Interviewer: How does a binder grip a surface made largely of short alanines, flexible methionines and exposed backbone, with few charges to pair with? That is the problem at this site on ArsD, the arsenite efflux transporter metallochaperone from Pseudomonadota. Our binder is a nanobody, and both chains are numbered sequentially, without an antibody numbering scheme.

The target is: MKKLEIYDPAMCCSTGVCGPEVDPVLVQFAADLKWVAEQGVTVQRYNLGQEPQAFAANADVVKQMATGMDRLPVVLVDGEIVSAGIYLTRAQLAHKLGLA

The starting nanobody is: QVQLVESGGGLVRTGGSLRLSCAASGSPLIVAVWKWYRQAPGLQREWIATIIDNDHQEYASSVEGRFTGSRENEETVYLYLNNLEPEDTAVYYCEVSDLLRERKYWGQGTQVTVSS

Structure prediction before any mutation:
Amino acid sequence: MKKLEIYDPAMCCSTGVCGPEVDPVLVQFAADLKWVAEQGVTVQRYNLGQEPQAFAANADVVKQMATGMDRLPVVLVDGEIVSAGIYLTRAQLAHKLGLA
Amino acid sequence: QVQLVESGGGLVRTGGSLRLSCAASGSPLIVAVWKWYRQAPGLQREWIATIIDNDHQEYASSVEGRFTGSRENEETVYLYLNNLEPEDTAVYYCEVSDLLRERKYWGQGTQVTVSS
Repeated sequence: MKKLEIYDPAMCCSTGVCGPEVDPVLVQFAADLKWVAEQGVTVQRYNLGQEPQAFAANADVVKQMATGMDRLPVVLVDGEIVSAGIYLTRAQLAHKLGLA
Repeated sequence: QVQLVESGGGLVRTGGSLRLSCAASGSPLIVAVWKWYRQAPGLQREWIATIIDNDHQEYASSVEGRFTGSRENEETVYLYLNNLEPEDTAVYYCEVSDLLRERKYWGQGTQVTVSS
């Protein structure tokens, strides 16, 4: 079973909806992660503002952050970084996970 | 705000050992990267070590194999200086990067002097 981990920058919420404001990139990404989970992939998502201990516990993520905060989000498949600094499209997620 | 205090420097003979400490106080350092630098008289400050945790550390080639860093907890790191040579004489500085707050802090340094 593939495992997908996402380490998000500090934000009000990961869904892209923070009170009246909507970020369509984040809304689409949240929907794509739901689709990934429906394919049987274990999805775990961390928000720096709410779960800083999860970031501290992953030295590879900390190394990315030390390079620059624009390296978030960091995305890992089975514990290895596959992207940093961008929100992957559904097609990219599927490729990284061997679903397409 | 975070305050850093280095300690443990002193005078030691060639081949000797010292343990430097860097202690933080003030705001919690939840997501942080620690670095050690040194500056010899008349030279530029030189990076010598980066410590993320006890399993993830990097060293400059000039000190690799002789110096070992460790992190005791979220507020304290050590640098063990072994097989010291006169060329290691310098003021040693600790830096911490608070990645959550995007701030860097420095200590005032601790003098290490290695005699023949």

Designer: All the structures and binding outcomes here come from a model, and none is a measurement. The site is mostly helical, with some flanking loop. In the nanobody's CDR1, I30 lies against target P52 and Q53, and V31 against P52 and M65. In CDR2, I52 covers target A59, V62 and K63, while H56 meets A59. From CDR3, L99 rests on target M65 and A66, L100 on L48, and E102 on M69. Each variant is built on the best design so far, the incumbent, and compared with it.

Interviewer: What does E102Q do in CDR3?

Designer: Predicted binding is essentially unchanged, so the incumbent stays. Glutamine lies against target M69 just as glutamate does. The two are similar in shape, which suggests that the negative charge matters little beside this nonpolar methionine.

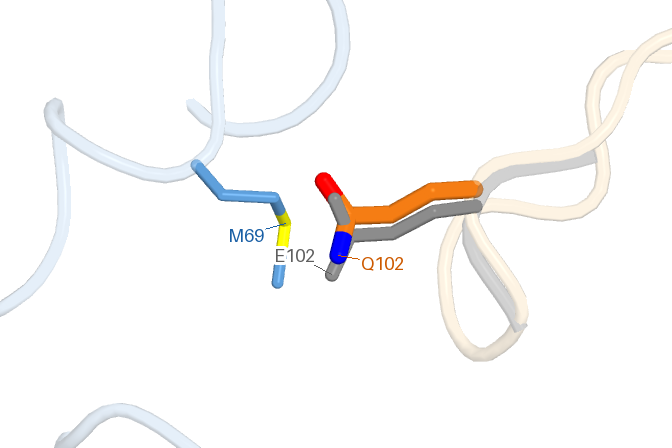
E102Q near target M69, with the old side chain in gray, the new one in orange and the target's residues in blue. Each close-up shows one of several predicted models, with close polar atoms joined by dashes; a bond that most other predictions lack is treated as absent in the text.

Interviewer: And L99I, in the same loop?

Designer: It brings a large predicted loss and is dropped. Leucine sits against target M65 and A66, but with isoleucine the model cannot place the nanobody reliably. Isoleucine is just as hydrophobic, yet it branches closer to the backbone, so I infer that this position depends on shape.

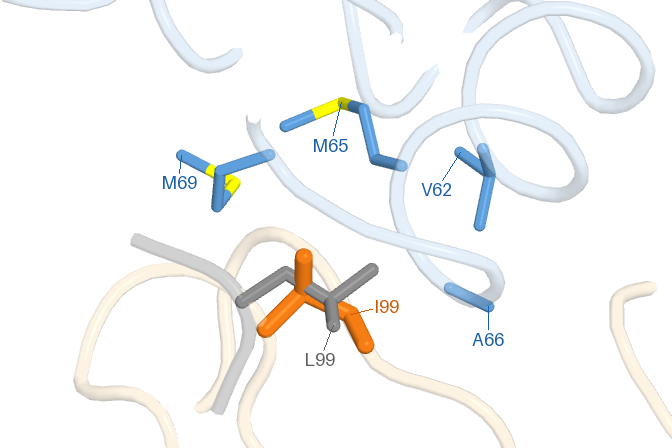
L99I with target V62, M65, A66 and M69.

Interviewer: What about I30M in CDR1?

Designer: That is expected to reduce affinity sharply, and I30 stays. The isoleucine leans on target P52 and Q53, whereas the methionine variant has no dependable binding arrangement. A compact, branched side chain may suit the rigid proline ring better than a long, flexible one.

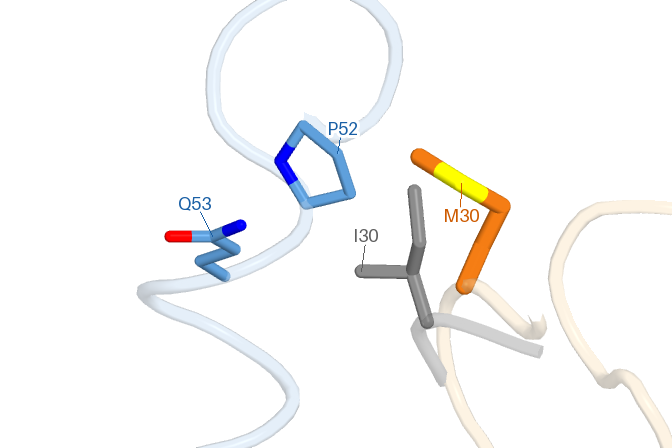
I30M beside target P52 and Q53.

Interviewer: How does I52L fare in CDR2?

Designer: Predicted binding is much weaker, so the starting design remains the incumbent. I52 spans A59, V62 and K63 on a target helix, and with leucine no trustworthy complex emerges. This is the reverse of the swap at position 99. Each spot seems to need its own branching pattern, even when side-chain volume is the same.

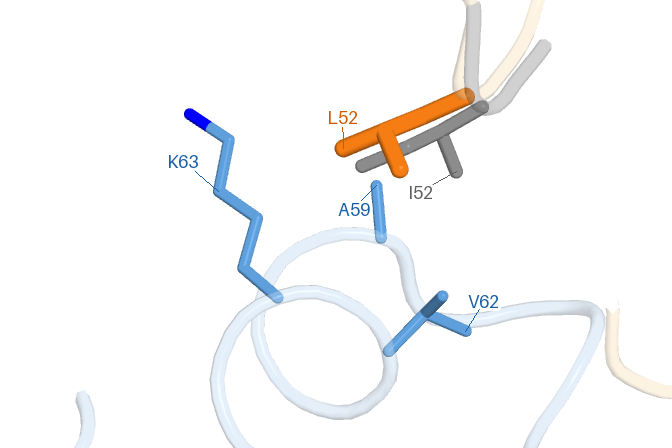
I52L with target A59, V62 and K63.

Interviewer: Back in CDR3, what happens with E102W?

Designer: It gives a predicted gain and becomes the incumbent. Glutamate reaches only target M69, while tryptophan also covers M65 and G68. Methionine often associates well with aromatic rings, and glycine leaves the backbone open to a flat partner. The broad indole ring plausibly buries surface that glutamate and glutamine leave exposed.

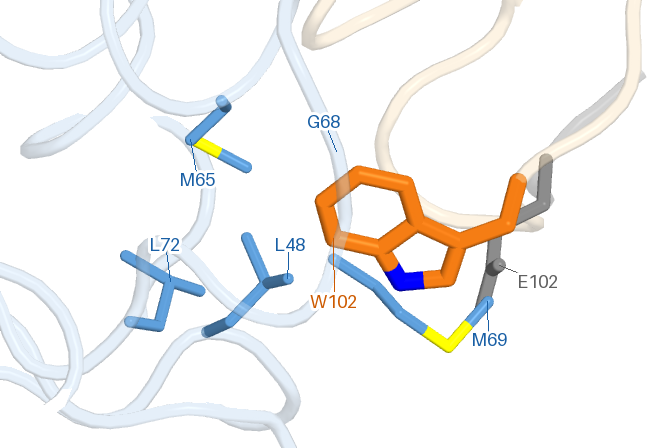
E102W with target L48, M65, G68, M69 and L72.

Interviewer: With W102 in place, what comes of I52L+E58L in CDR2?

Designer: The result is a large predicted loss, and neither change is kept. In the incumbent, I52 has its helix contacts and E58 forms a salt bridge with target K63. The variant cannot be positioned with confidence. Leucine at 58 could not pair with that lysine's charge, but I52L alone already carries a heavy predicted penalty, so the value of the salt bridge remains unknown.

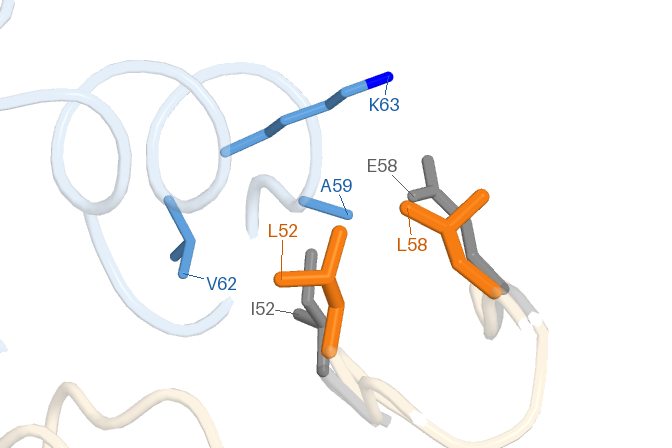
I52L+E58L with target A59, V62 and K63.

Interviewer: And if CDR3 carries L99R?

Designer: Affinity is expected to fall steeply, so the change is discarded. Leucine's contact with target M65 and A66 gives way to an unresolved binding mode. Arginine is longer and charged, and those nonpolar side chains offer it no counter-charge, a likely reason for the mismatch.

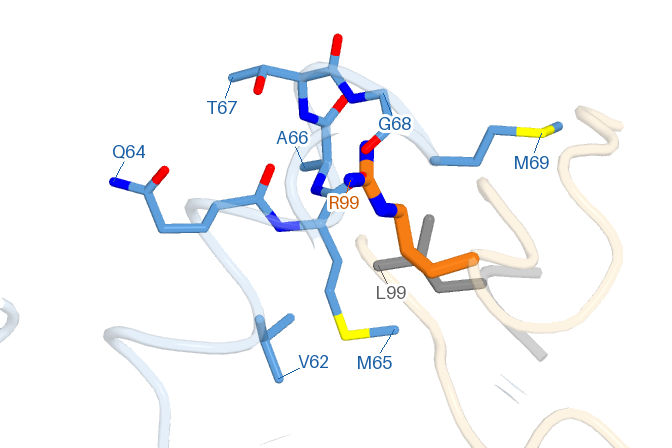
L99R, laid onto the earlier design's pose, with target residues including M65, A66 and M69.

Interviewer: What does L99I do now that the incumbent has W102?

Designer: Once more predicted binding is far weaker, and L99 stays. The leucine still meets target M65 and A66, and the isoleucine version again lacks a reliable placement. Tryptophan's wider coverage nearby apparently does not relax the shape requirement at 99.

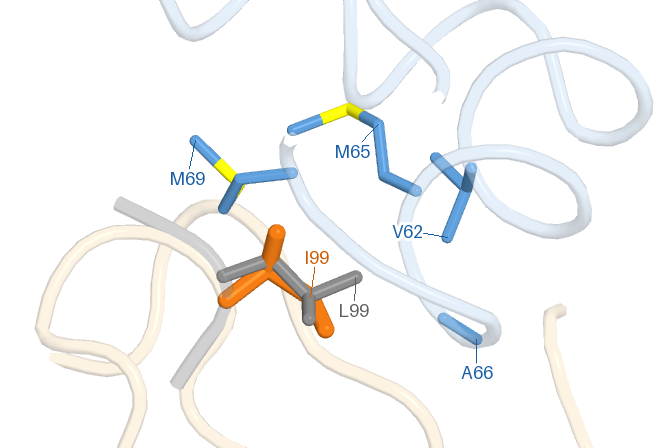
L99I in the W102 background, with target V62, M65, A66 and M69.

Interviewer: How about D53H+L100I, which alters both CDR2 and CDR3?

Designer: The pair is expected to enhance affinity, and both changes enter the incumbent. D53 only grazes target A59. Histidine forms a hydrogen bond to the backbone of A56 and lies along A57, N58 and A59. Backbone is the only polar partner an alanine offers, so a ring that can both hydrogen-bond and lie flat suits this stretch.

Meanwhile, L100's contact with target L48 becomes a light brush of I100 against L48 and P52, and the nanobody's V31 picks up target A56. The contacts make histidine the more tempting explanation, but neither change is tried alone, so the credit stays with the pair.

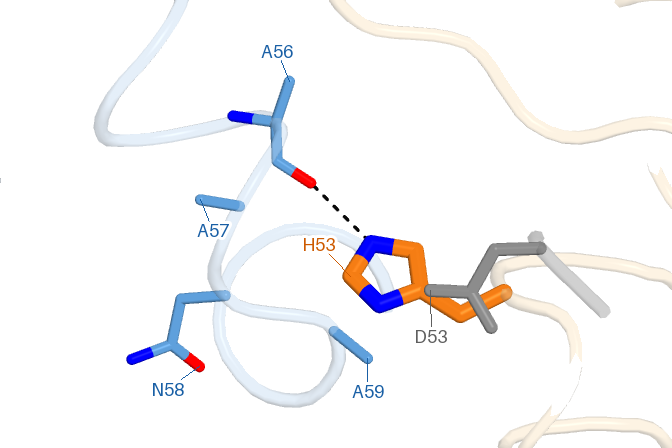
The D53H change with target A56, A57, N58 and A59.

Interviewer: What is the outcome for L99W+W102Y in CDR3?

Designer: A large predicted loss, which leaves the incumbent as it is. L99 and W102 together cover target M65, A66, G68 and M69, and with both replaced the model finds no convincing complex. Tryptophan may be too bulky at 99, and tyrosine offers a smaller ring at 102. Given the other results at 99, I suspect that change, but this variant cannot separate them.

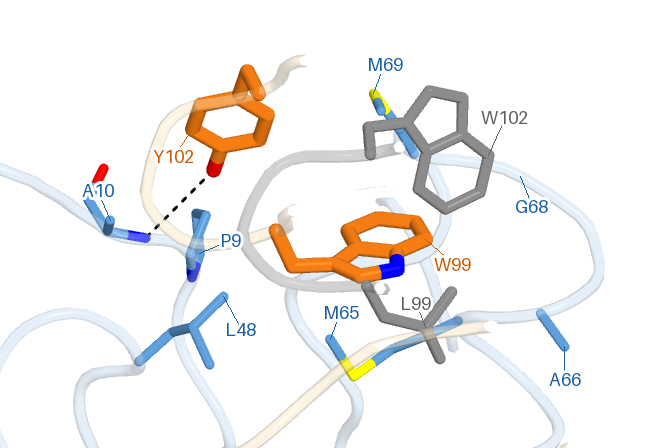
L99W+W102Y with target residues including L48, M65, A66, G68 and M69.

Interviewer: What if the side chain is removed altogether, with W102G?

Designer: Predicted binding is weaker, and the tryptophan is retained. Its contacts with target M65, G68 and M69 disappear, and glycine makes no lasting ones of its own. The nanobody's V31 gains contact with target V62, but that apparently does not make up for the missing ring.

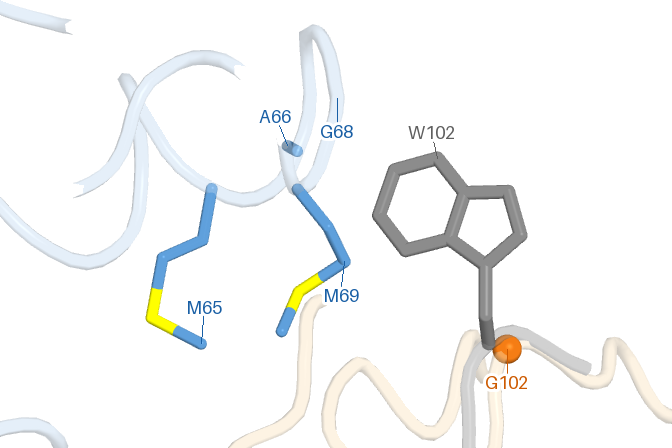
W102G with target M65, A66, G68 and M69.

Interviewer: And W102D?

Designer: It is expected to reduce affinity too, so it is set aside. Where tryptophan spreads from target M65 to M69, aspartate only skims M69. A short, charged side chain probably buries too little of this nonpolar patch.

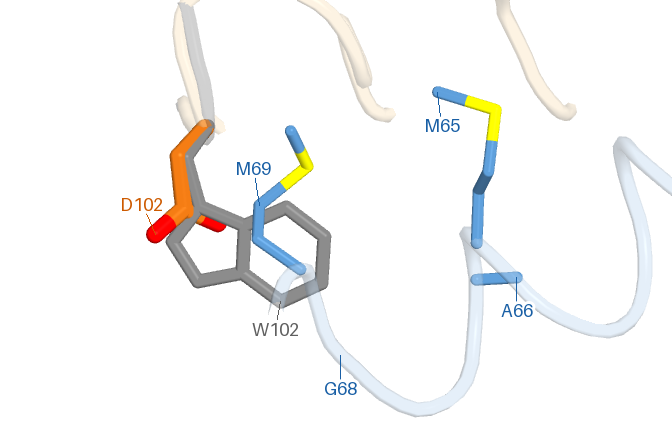
W102D with target M65, A66, G68 and M69.

Interviewer: What about the opposite charge, W102K?

Designer: Here the predicted loss is large, and W102 stays. Lysine gives up target M65 and G68 and keeps only a faint contact with M69. That is much like aspartate, so the contacts do not explain why lysine fares worse.

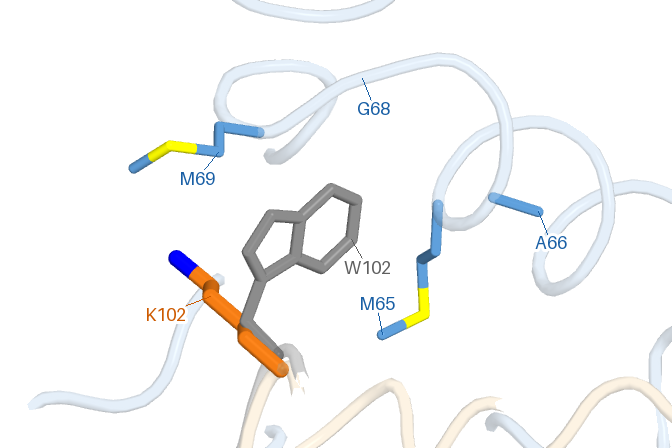
W102K with target M65, A66, G68 and M69.

Interviewer: How does H53W+W102V turn out, across CDR2 and CDR3?

Designer: Predicted binding is much weaker, and both changes are rejected. The incumbent has H53 hydrogen-bonded to the backbone of target A56 and W102 over the methionines, while the variant has no well-defined position on the target. Tryptophan might crowd the space that histidine fits, and valine has far less reach than an indole. Either or both could be responsible.

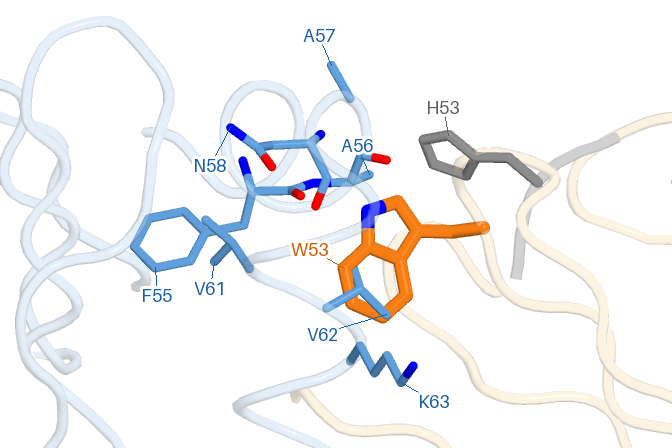
The H53W change, laid onto the earlier design's pose, with target residues including F55, A56, A57 and N58.

Interviewer: And a small, neutral polar residue, W102S?

Designer: That is a predicted loss, and the incumbent holds. Serine keeps none of tryptophan's contacts with target M65, G68 and M69 in any stable way. As with glycine, the nanobody's V31 gains target V62. Since uncharged small residues also lose ground, the missing surface looks like the common cause.

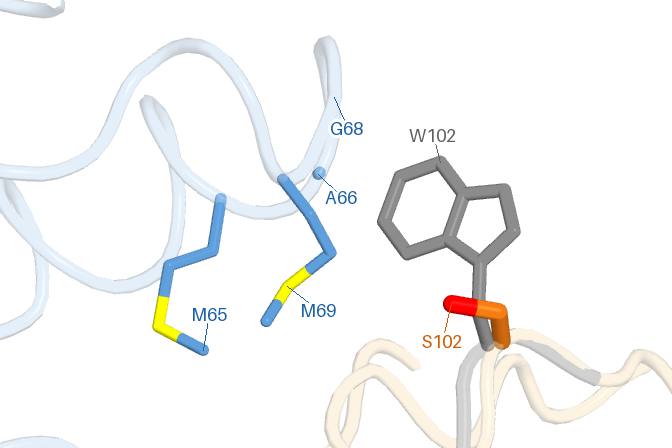
W102S with target M65, A66, G68 and M69.

Interviewer: What does S97R do in CDR3?

Designer: It is expected to enhance affinity and becomes the incumbent. Neither serine nor arginine makes a persistent contact with the target. The differences lie elsewhere: the nanobody's V31 trades target A56 for F55, and W102 gains target A66. Arginine may influence how the loops sit, but the contacts do not establish a mechanism.

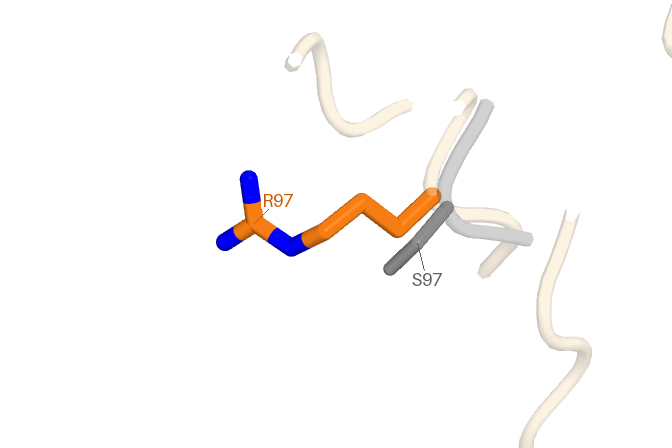
S97R, with no target residue close enough to be drawn.

Interviewer: Which design is best overall?

Designer: The one carrying D53H+S97R+L100I+E102W. Its predicted binding is much stronger than that of the starting nanobody, though the modelled interface is only moderately certain.

Its sequence is: QVQLVESGGGLVRTGGSLRLSCAASGSPLIVAVWKWYRQAPGLQREWIATIIHNDHQEYASSVEGRFTGSRENEETVYLYLNNLEPEDTAVYYCEVRDLIRWRKYWGQGTQVTVSS

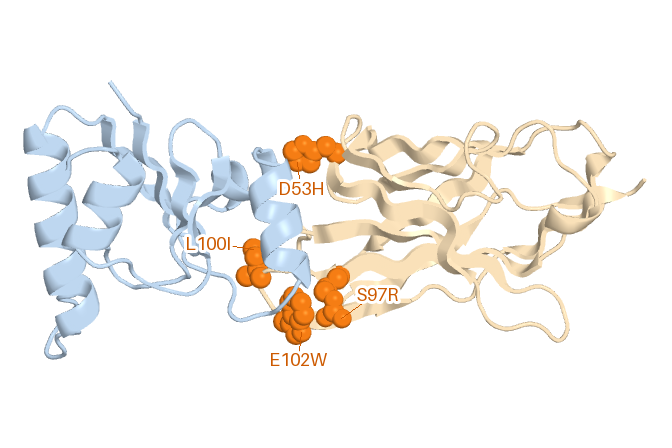
The final complex, with the target in pale blue, the nanobody in pale orange and side chains that differ from the start as orange spheres.

Interviewer: So what does this target want from a binder?

Designer: The predictions favor closely fitted hydrophobic side chains: isoleucine at nanobody position 30 against target P52 and Q53, isoleucine at 52 against A59, V62 and K63, and leucine at 99 against M65 and A66. At 102 they favor a broad aromatic ring, with tryptophan finally covering target A66, G68 and M69. V31 adds nonpolar contact with target P52, F55 and M65, though it is never varied.

They also favor H53, hydrogen-bonded to the backbone of target A56, together with I100 beside target L48, and they favor R97, apparently for an indirect reason. The nanobody's E58 pairs with target K63 and its framework E74 hydrogen-bonds to target Q53, but their individual worth is untested.

The predictions argue against small or charged replacements for W102, arginine at 99, methionine at 30, and treating leucine and isoleucine as interchangeable at 52 or 99. On this surface, the shape of a side chain appears to matter as much as its hydrophobicity.